# Tuning an antibody against an immunity 22 family protein

The starting design is an antibody Fv whose loops spread across a largely acidic face of an immunity 22 family protein from Cellulophaga lytica. All structures and binding changes here are computed, not measured.

Target: MSNIHLWIGNVNSSENEYDEYFDQDDEICGFCIDTGEEEYDEDFIGAIPKYEKLLDVKDILEDTILSKEEYQKVISICEQKGLNKVNATFYYSDTELKPDIRKMYNGLHYIGLFKSEMA

Starting design: VH: EVQLLESGGGLVQPGGSLRLSCAASGFTIRSYFISWVRQAPGKGLEWVSAIFGVLGTTYYADSVKGRFTISRDNSKNTLYLQMNSLRAEDTAVYYCAKWDLFGKAIDFWGQGTLVTVSS VL: DIQMTQSPSSLSASVGDRVTITCRASQSVSRKLNWYQQKPGKAPKLLIYAASKLQSGVPSRFSGSGSGTDFTLTISSLQPEDFATYYCQQNKWPPTTFGQGTKVEIK

The predicted pose of the binder on its target:
Amino acid sequence: MSNIHLWIGNVNSSENEYDEYFDQDDEICGFCIDTGEEEYDEDFIGAIPKYEKLLDVKDILEDTILSKEEYQKVISICEQKGLNKVNATFYYSDTELKPDIRKMYNGLHYIGLFKSEMA
Amino acid sequence: EVQLLESGGGLVQPGGSLRLSCAASGFTIRSYFISWVRQAPGKGLEWVSAIFGVLGTTYYADSVKGRFTISRDNSKNTLYLQMNSLRAEDTAVYYCAKWDLFGKAIDFWGQGTLVTVSS
Amino acid sequence: DIQMTQSPSSLSASVGDRVTITCRASQSVSRKLNWYQQKPGKAPKLLIYAASKLQSGVPSRFSGSGSGTDFTLTISSLQPEDFATYYCQQNKWPPTTFGQGTKVEIK
Repeated sequence: MSNIHLWIGNVNSSENEYDEYFDQDDEICGFCIDTGEEEYDEDFIGAIPKYEKLLDVKDILEDTILSKEEYQKVISICEQKGLNKVNATFYYSDTELKPDIRKMYNGLHYIGLFKSEMA
Repeated sequence: EVQLLESGGGLVQPGGSLRLSCAASGFTIRSYFISWVRQAPGKGLEWVSAIFGVLGTTYYADSVKGRFTISRDNSKNTLYLQMNSLRAEDTAVYYCAKWDLFGKAIDFWGQGTLVTVSS
Repeated sequence: DIQMTQSPSSLSASVGDRVTITCRASQSVSRKLNWYQQKPGKAPKLLIYAASKLQSGVPSRFSGSGSGTDFTLTISSLQPEDFATYYCQQNKWPPTTFGQGTKVEIK
């Protein structure tokens, strides 16, 4: 089982602008800039399209590979951050990465590192 | 093991309707992008439609918008394609296609079901 | 929509040959390019994803390269089971689109 870093938030960017953050074309991508890495492994990122509509945190977690046992912990952290209704999430499997909890990533909050259903 | 079993293909007249089914096992269809991809006899591959997410967001190729409806029954782990107003150019083998966890590529294809639209 | 153009449309080759198939996108798709193999009467099978990454269970004689607009699938030593049609697919710009296919035939 791999652990995943999880980001969740309520973003107003267009779907295209949201998706461009992850693009690793000839230029360094937004995610790479925010993590301070030259590149990320596209095999291990869950870059889920943003929703137009806001959801409860528990519902958007169903679109991720987060282990069910972690749901309540994530929900509690989101409540503490004032994240009741959200429309975007992404996750990344790299246990050596150390995201800054005070920094926004593509307008999303870093929630933490959690167990996943990844085999 | 992942399995995708399509059914519901057949011979239909122009203007007619068919409903295709895809029974999935070995994974939960709600957690993945699941697509219909078609291949006309002797021709290449054309993506038709997809469904994803807790809200069941649907996506359609321009060639089928307004005529085809993708849906799923998560309790039966089954994907559907309702095809209305069928045309001769809809004649194809229709594949059910599962994308990987990260939505990068189609990692499993069903065997396909043939739809023939002919007078 | 992004047009994907494969070259050649078909080729004949012998067992043991090195085979190269190209795929060109009408605009940059970065590395979001996949390759599939399809044998007659069968569903496609994923070979390569993210331009160059080998899918689990695919023989190492298959390799992919490129980024942006120009991509190549290489079979280093053609085997009897490799006679098939090969498709590229871009997945950067909705809708996802496929090349027209390259048929590899035995000589």

Numbering runs sequentially along each chain. Heavy Phe102 packs against the target loop from Asp43 to Gly46, while heavy Phe33, Phe52 and Leu55 cover the target stretch from Ile48 to Leu55. Light Lys53 and Lys92 form salt bridges with target aspartates. Each mutant is built on the best design so far, called the working design.

## 1. Heavy 53, light 31

Is heavy Gly53→Lys with light Arg31→Lys predicted to bind more strongly than the working design, or more weakly? More weakly.

Gly53, in CDR-H2, grazes target Tyr51 and Asp63, where a long side chain might crowd the interface. Arg31 only brushes target Gln24 and Glu39. The mutant has no reliable pose to clarify the cause.

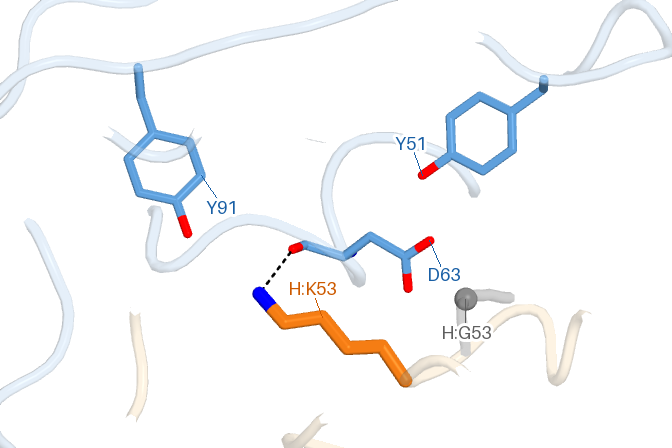
Heavy Gly53→Lys near target Tyr51, Asp63 and Tyr91, with the old side chain gray, the new one orange and target residues blue. The close-ups each come from a single predicted structure, whose polar contacts are dashed; some don't hold up in repeat predictions, and the text doesn't count them.

## 2. Heavy 31, light 49

Would you keep heavy Ser31→Gly with light Tyr49→Ile? Either way, predicted binding hardly shifts.

Ser31 just reaches target Glu62, and the framework residue Tyr49 rests on target Asp43. The new contacts are uncertain, and the starting design stays.

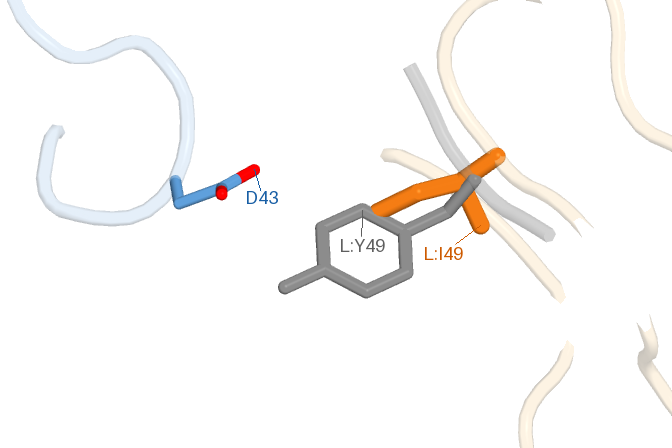
Light Tyr49→Ile near target Asp43.

## 3. Light 28, 30 and 92

Where should light Ser28→Thr, Ser30→His and Lys92→Pro rank in predicted binding? Level with the working design.

Position 28 skims target Asp25 either way. His30 extends serine's hydrogen bonding from target Asp25 to Asp23, and light Trp93 gains packing on target Ile48 and Pro49. Pro92, however, forfeits lysine's salt bridges to both aspartates. Gains and losses may cancel, and nothing is kept.

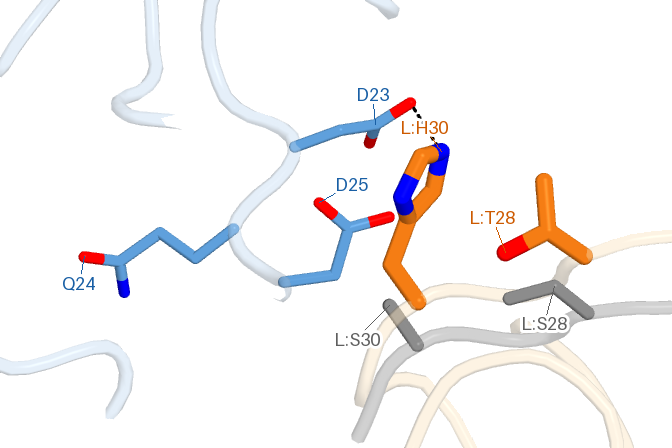
Light Ser30→His and Ser28→Thr near target Asp23, Gln24 and Asp25.

## 4. Heavy 55 and 104

Do heavy Leu55→Val and Lys104→Phe make a stronger or weaker predicted binder? Weaker.

Leu55 lies against target Tyr51, Lys53 and Leu55, and Lys104 against target Glu42. The pair shortens one side chain and removes a charge, but no dependable pose shows which matters.

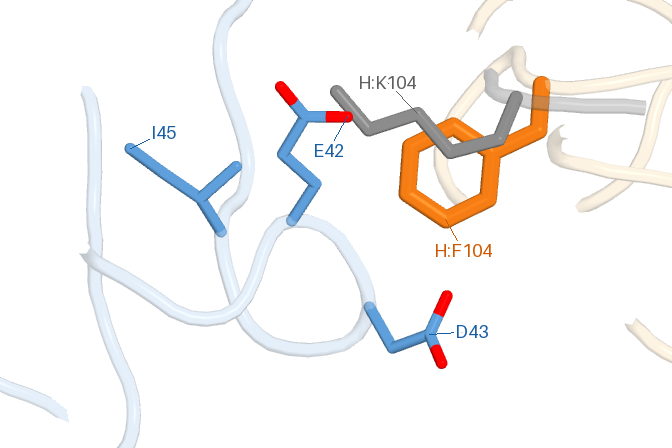
Heavy Lys104→Phe near target Glu42, Asp43 and Ile45.

## 5. Heavy 33 and 55

Which better describes heavy Phe33→Trp with Leu55→Glu, stronger or weaker predicted binding? Weaker.

Phe33 packs on target Pro49, and tryptophan needs more room. Glutamate brings charge to Leu55's largely hydrophobic contact. Either could be costly, though the mutant's placement is unresolved.

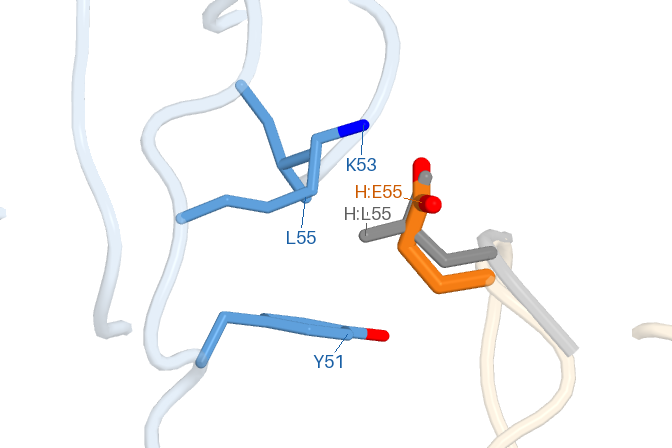
Heavy Leu55→Glu near target Tyr51, Lys53 and Leu55.

## 6. Heavy 52 and 104

Would you keep or drop heavy Phe52→Gly with Lys104→Val? Drop it, since predicted binding suffers.

Glycine removes the ring that meets target Ile48 and Asp63, and valine shortens the side chain touching target Glu42. Lost packing is plausible, but there is no trustworthy pose to confirm it.

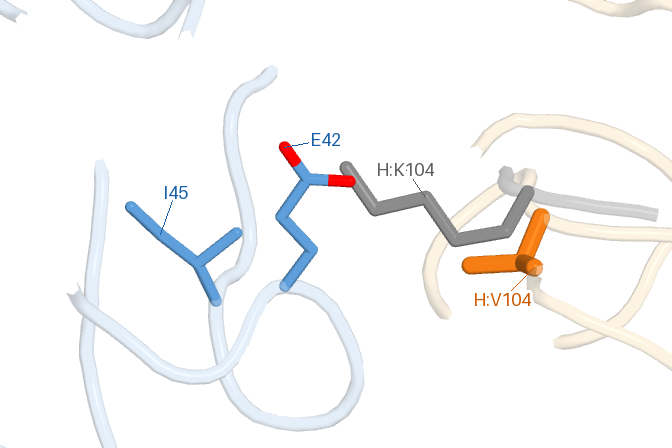
Heavy Lys104→Val near target Glu42 and Ile45.

## 7. Heavy 101 and 102

How should heavy Leu101→Lys with Phe102→Arg rank against the working design? Far above it in predicted binding.

In CDR-H3, Lys101 retains leucine's packing on target Ile65 and adds a hydrogen bond to the backbone of target Glu62. Arg102 trades some of phenylalanine's broad packing for hydrogen bonds to target Ser93 and the backbone of target Asp43, Phe44 and Ile45. Long, positive hydrogen-bond donors seem to suit this acidic surface. Both mutations carry forward and share the credit.

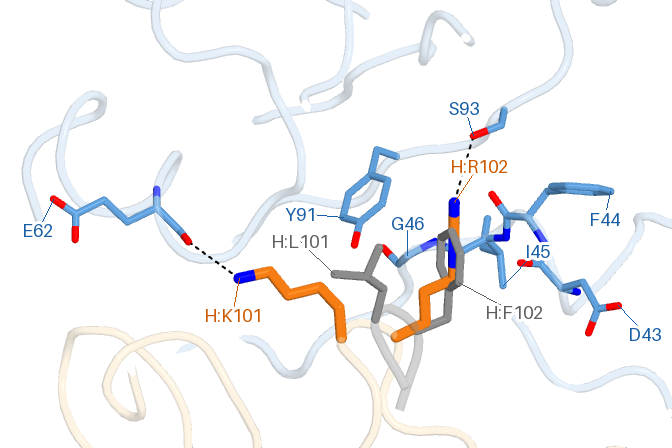
Heavy Phe102→Arg and Leu101→Lys near target Asp43 to Gly46, Glu62, Tyr91 and Ser93.

## 8. Heavy 30, light 30 and 49

Is heavy Arg30→Lys with light Ser30→Arg and Tyr49→Leu expected to bind more or less strongly? Less strongly.

Light Arg30, replacing a serine that grazes target Gln24 and Asp25, gains a salt bridge to target Glu20. But heavy position 30 loses its bridge to target Glu62, and light positions 49 and 53 both lose hold of target Asp43. Together these losses may outweigh the gain.

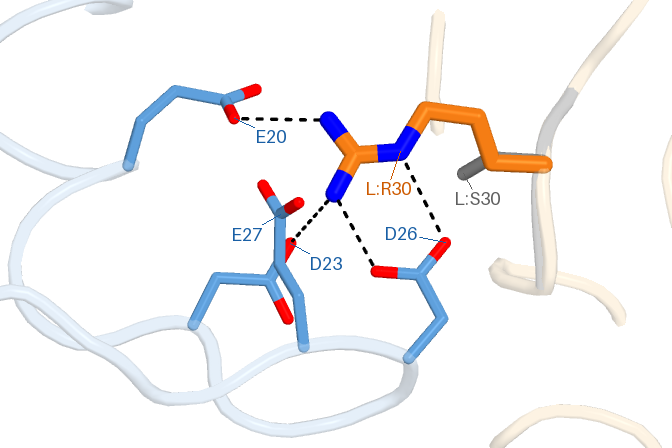
Light Ser30→Arg near target Glu20, Asp23, Asp26 and Glu27, with the old binder laid onto the new pose.

## 9. Heavy 52, light 95

Which better describes heavy Phe52→Arg with light Pro95→Tyr, a stronger or weaker predicted binder? A stronger one, and both mutations stay.

Arg52 retains only target Pro49 among phenylalanine's partners, and position 95 makes no lasting contact either way. Heavy Ser31 gains a hydrogen bond to the backbone of target Glu62. Added charge near target Asp63 may help, but the contacts explain little.

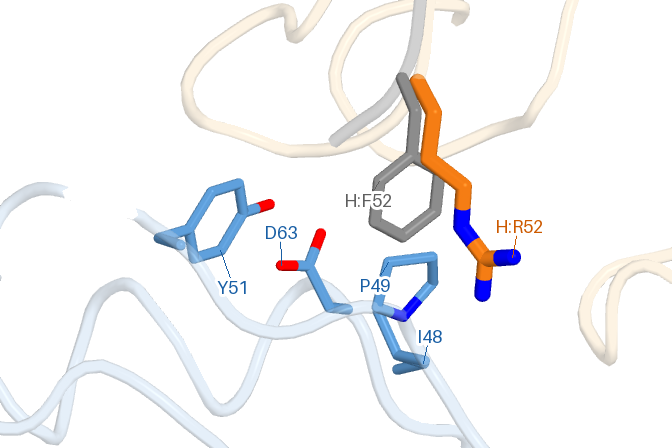
Heavy Phe52→Arg near target Ile48, Pro49, Tyr51 and Asp63.

## 10. Heavy 52 and 53, light 30

Would you keep heavy Arg52→Ser and Gly53→Tyr with light Ser30→Asp? Drop them, as predicted binding falls sharply.

No firm pose emerges. Serine shortens the side chain on target Pro49, tyrosine adds bulk near target Tyr51, and aspartate puts negative charge where Ser30 bonds to target Gln24, between two aspartates. Any could contribute.

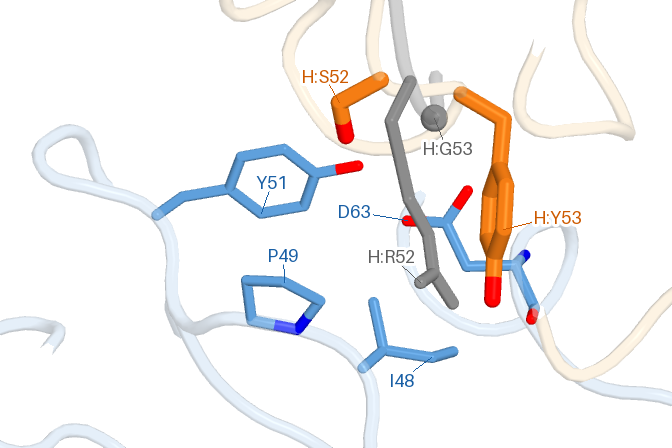
Heavy Gly53→Tyr and Arg52→Ser near target Ile48, Pro49, Tyr51 and Asp63, with the mutant laid onto the earlier pose.

## 11. Heavy 52, light 30

Where does heavy Arg52→Thr with light Ser30→Leu rank in predicted binding? Far below the working design.

Threonine lacks arginine's charge and reach toward target Pro49, while leucine's side chain cannot hydrogen-bond to the backbone of target Gln24. With the pose uncertain, both remain suspects.

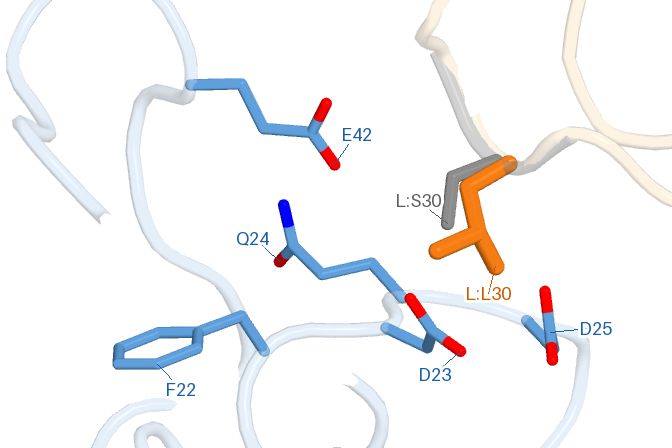
Light Ser30→Leu near target Phe22 to Asp25 and Glu42, with the mutant laid onto the earlier pose.

## 12. Heavy 30, 55 and 104, light 31

Do heavy Arg30→Ser, Leu55→Val and Lys104→Phe with light Arg31→Lys strengthen or weaken predicted binding? They strengthen it, and all four stay.

Ser30 gives up salt bridges to target Asp59 and Glu62, while Val55 preserves packing on target Tyr51 and Leu55. Phe104 swaps backbone hydrogen bonds for packing on target Glu42. Light position 31 shifts its salt bridge from target Glu39 to Glu42, and heavy Arg102 gains one to target Asp43.

Three of these mutations appear in earlier, lower-ranked mutants, so context seems to matter.

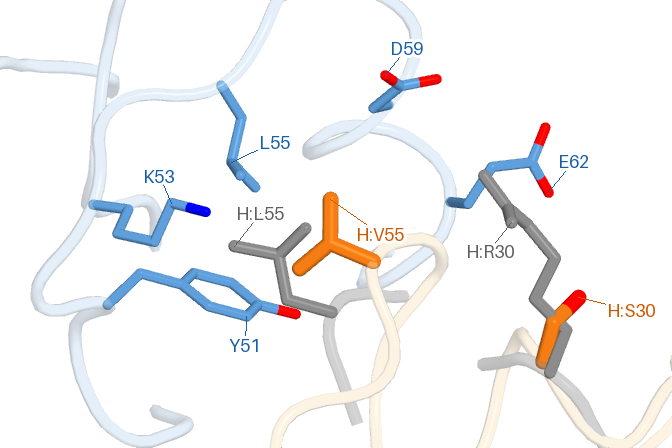
Heavy Leu55→Val and Arg30→Ser near target Tyr51, Lys53, Leu55, Asp59 and Glu62.

## 13. Heavy 59, light 31, 92 and 94

Is heavy Tyr59→Phe with light Lys31→Arg, Lys92→Gly and Pro94→Tyr better described as a stronger or weaker predicted binder? A much weaker one.

Positions 59 and 94 lose faint contact with target Glu15. Arg31 adds a salt bridge to target Glu39, and Tyr94 packs on target Pro49. Yet Gly92 abandons bridges to target Asp19 and Asp23, and heavy Arg52 and Arg102 lose contacts too. Since Lys92→Pro is tolerated in mutant 3, the missing lysine may not be the whole explanation.

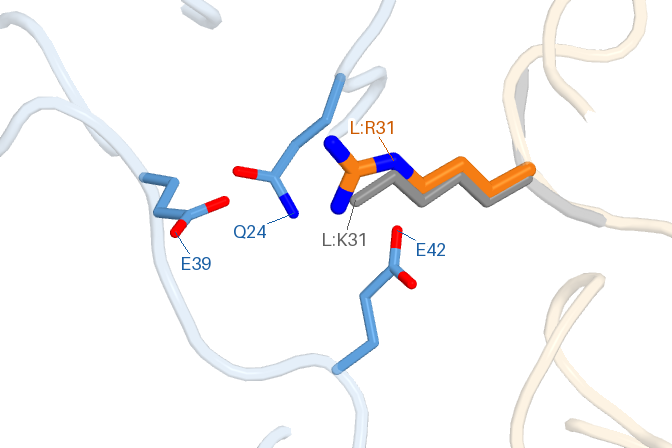
Light Lys31→Arg near target Gln24, Glu39 and Glu42.

## 14. Heavy 29, 99 and 103

Would you keep or drop heavy Ile29→Leu, Trp99→His and Gly103→Asn? Keep them, because predicted binding improves.

None steadily touches the target before or after. Heavy Lys101 gains packing on target Asp63, while Arg102 gains contacts with target Phe44 and Ser93 but loses its salt bridge to Asp43. An indirect effect on loop shape is possible.

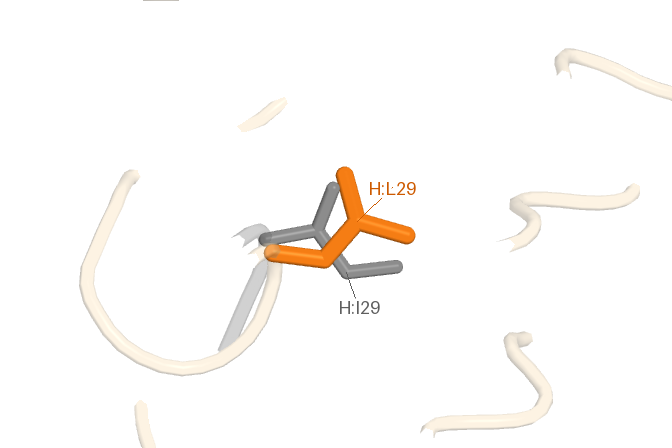
Heavy Ile29→Leu, with no target residue close enough to be drawn.

## 15. Heavy 52, light 49 and 50

How should heavy Arg52→Gly with light Tyr49→Phe and Ala50→Val rank in predicted binding? Far below the working design.

By now Arg52 forms a salt bridge with target Asp63, bonds to the backbone of target Pro49 and packs on Pro49 and Tyr51. Glycine loses all of this. Phe49 lacks tyrosine's hydrogen bond to target Asp43, while Val50 still packs on target Glu42. The lost polar contacts probably contribute.

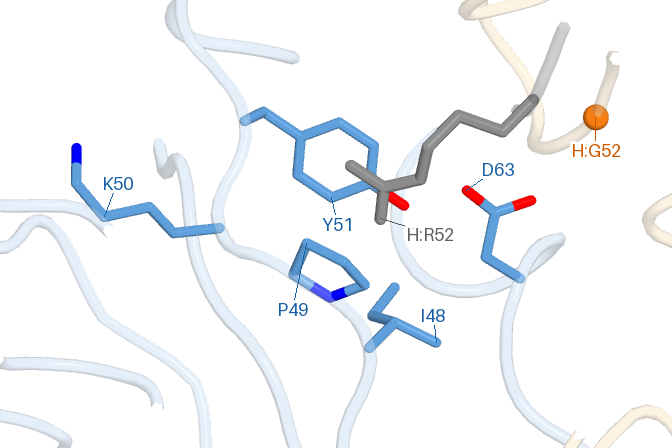
Heavy Arg52→Gly near target Ile48 to Tyr51 and Asp63.

## What this target wants

The best design is mutant 14, which also carries the mutations of mutants 7, 9 and 12. It has a confident modelled interface and far stronger predicted binding than the start.

Final design: VH: EVQLLESGGGLVQPGGSLRLSCAASGFTLSSYFISWVRQAPGKGLEWVSAIRGVVGTTYYADSVKGRFTISRDNSKNTLYLQMNSLRAEDTAVYYCAKHDKRNFAIDFWGQGTLVTVSS VL: DIQMTQSPSSLSASVGDRVTITCRASQSVSKKLNWYQQKPGKAPKLLIYAASKLQSGVPSRFSGSGSGTDFTLTISSLQPEDFATYYCQQNKWPYTTFGQGTKVEIK

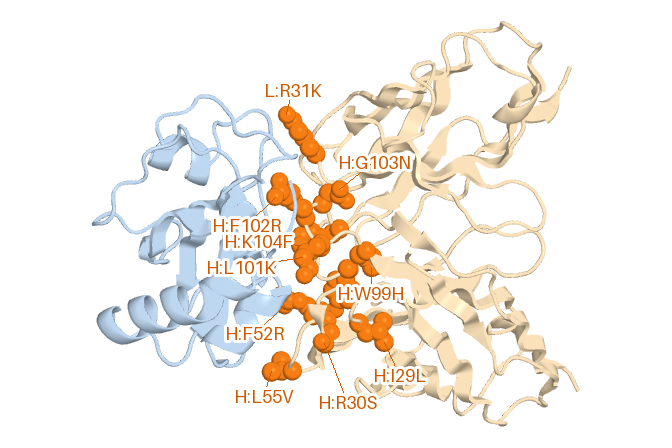
The final complex, target pale blue and binder pale orange, with side chains that differ from the start as orange spheres.

The predictions favor long, positive side chains at the heavy chain's center: Arg52 at target Asp63, Lys101 at the backbone of target Glu62 and Thr64, and Arg102 at target Asp43 and Ser93. Hydrophobic heavy Phe33, Val55 and Phe104 cover target Ala47 to Pro49, Tyr51 and Leu55.

On the light chain, the favored design pairs Lys31, Lys32, Lys53 and Lys92 with target carboxylates, and uses the hydroxyls of Ser30 and Tyr49 for hydrogen bonds to target Gln24 and Asp43.

The predictions disfavor mutants with a small residue at heavy 52, a large one at heavy 53, or an acid at heavy 55 or light 30, although each is tested only alongside other mutations. Positive charge appears to help when well placed, but an extra salt bridge does not guarantee better predicted binding.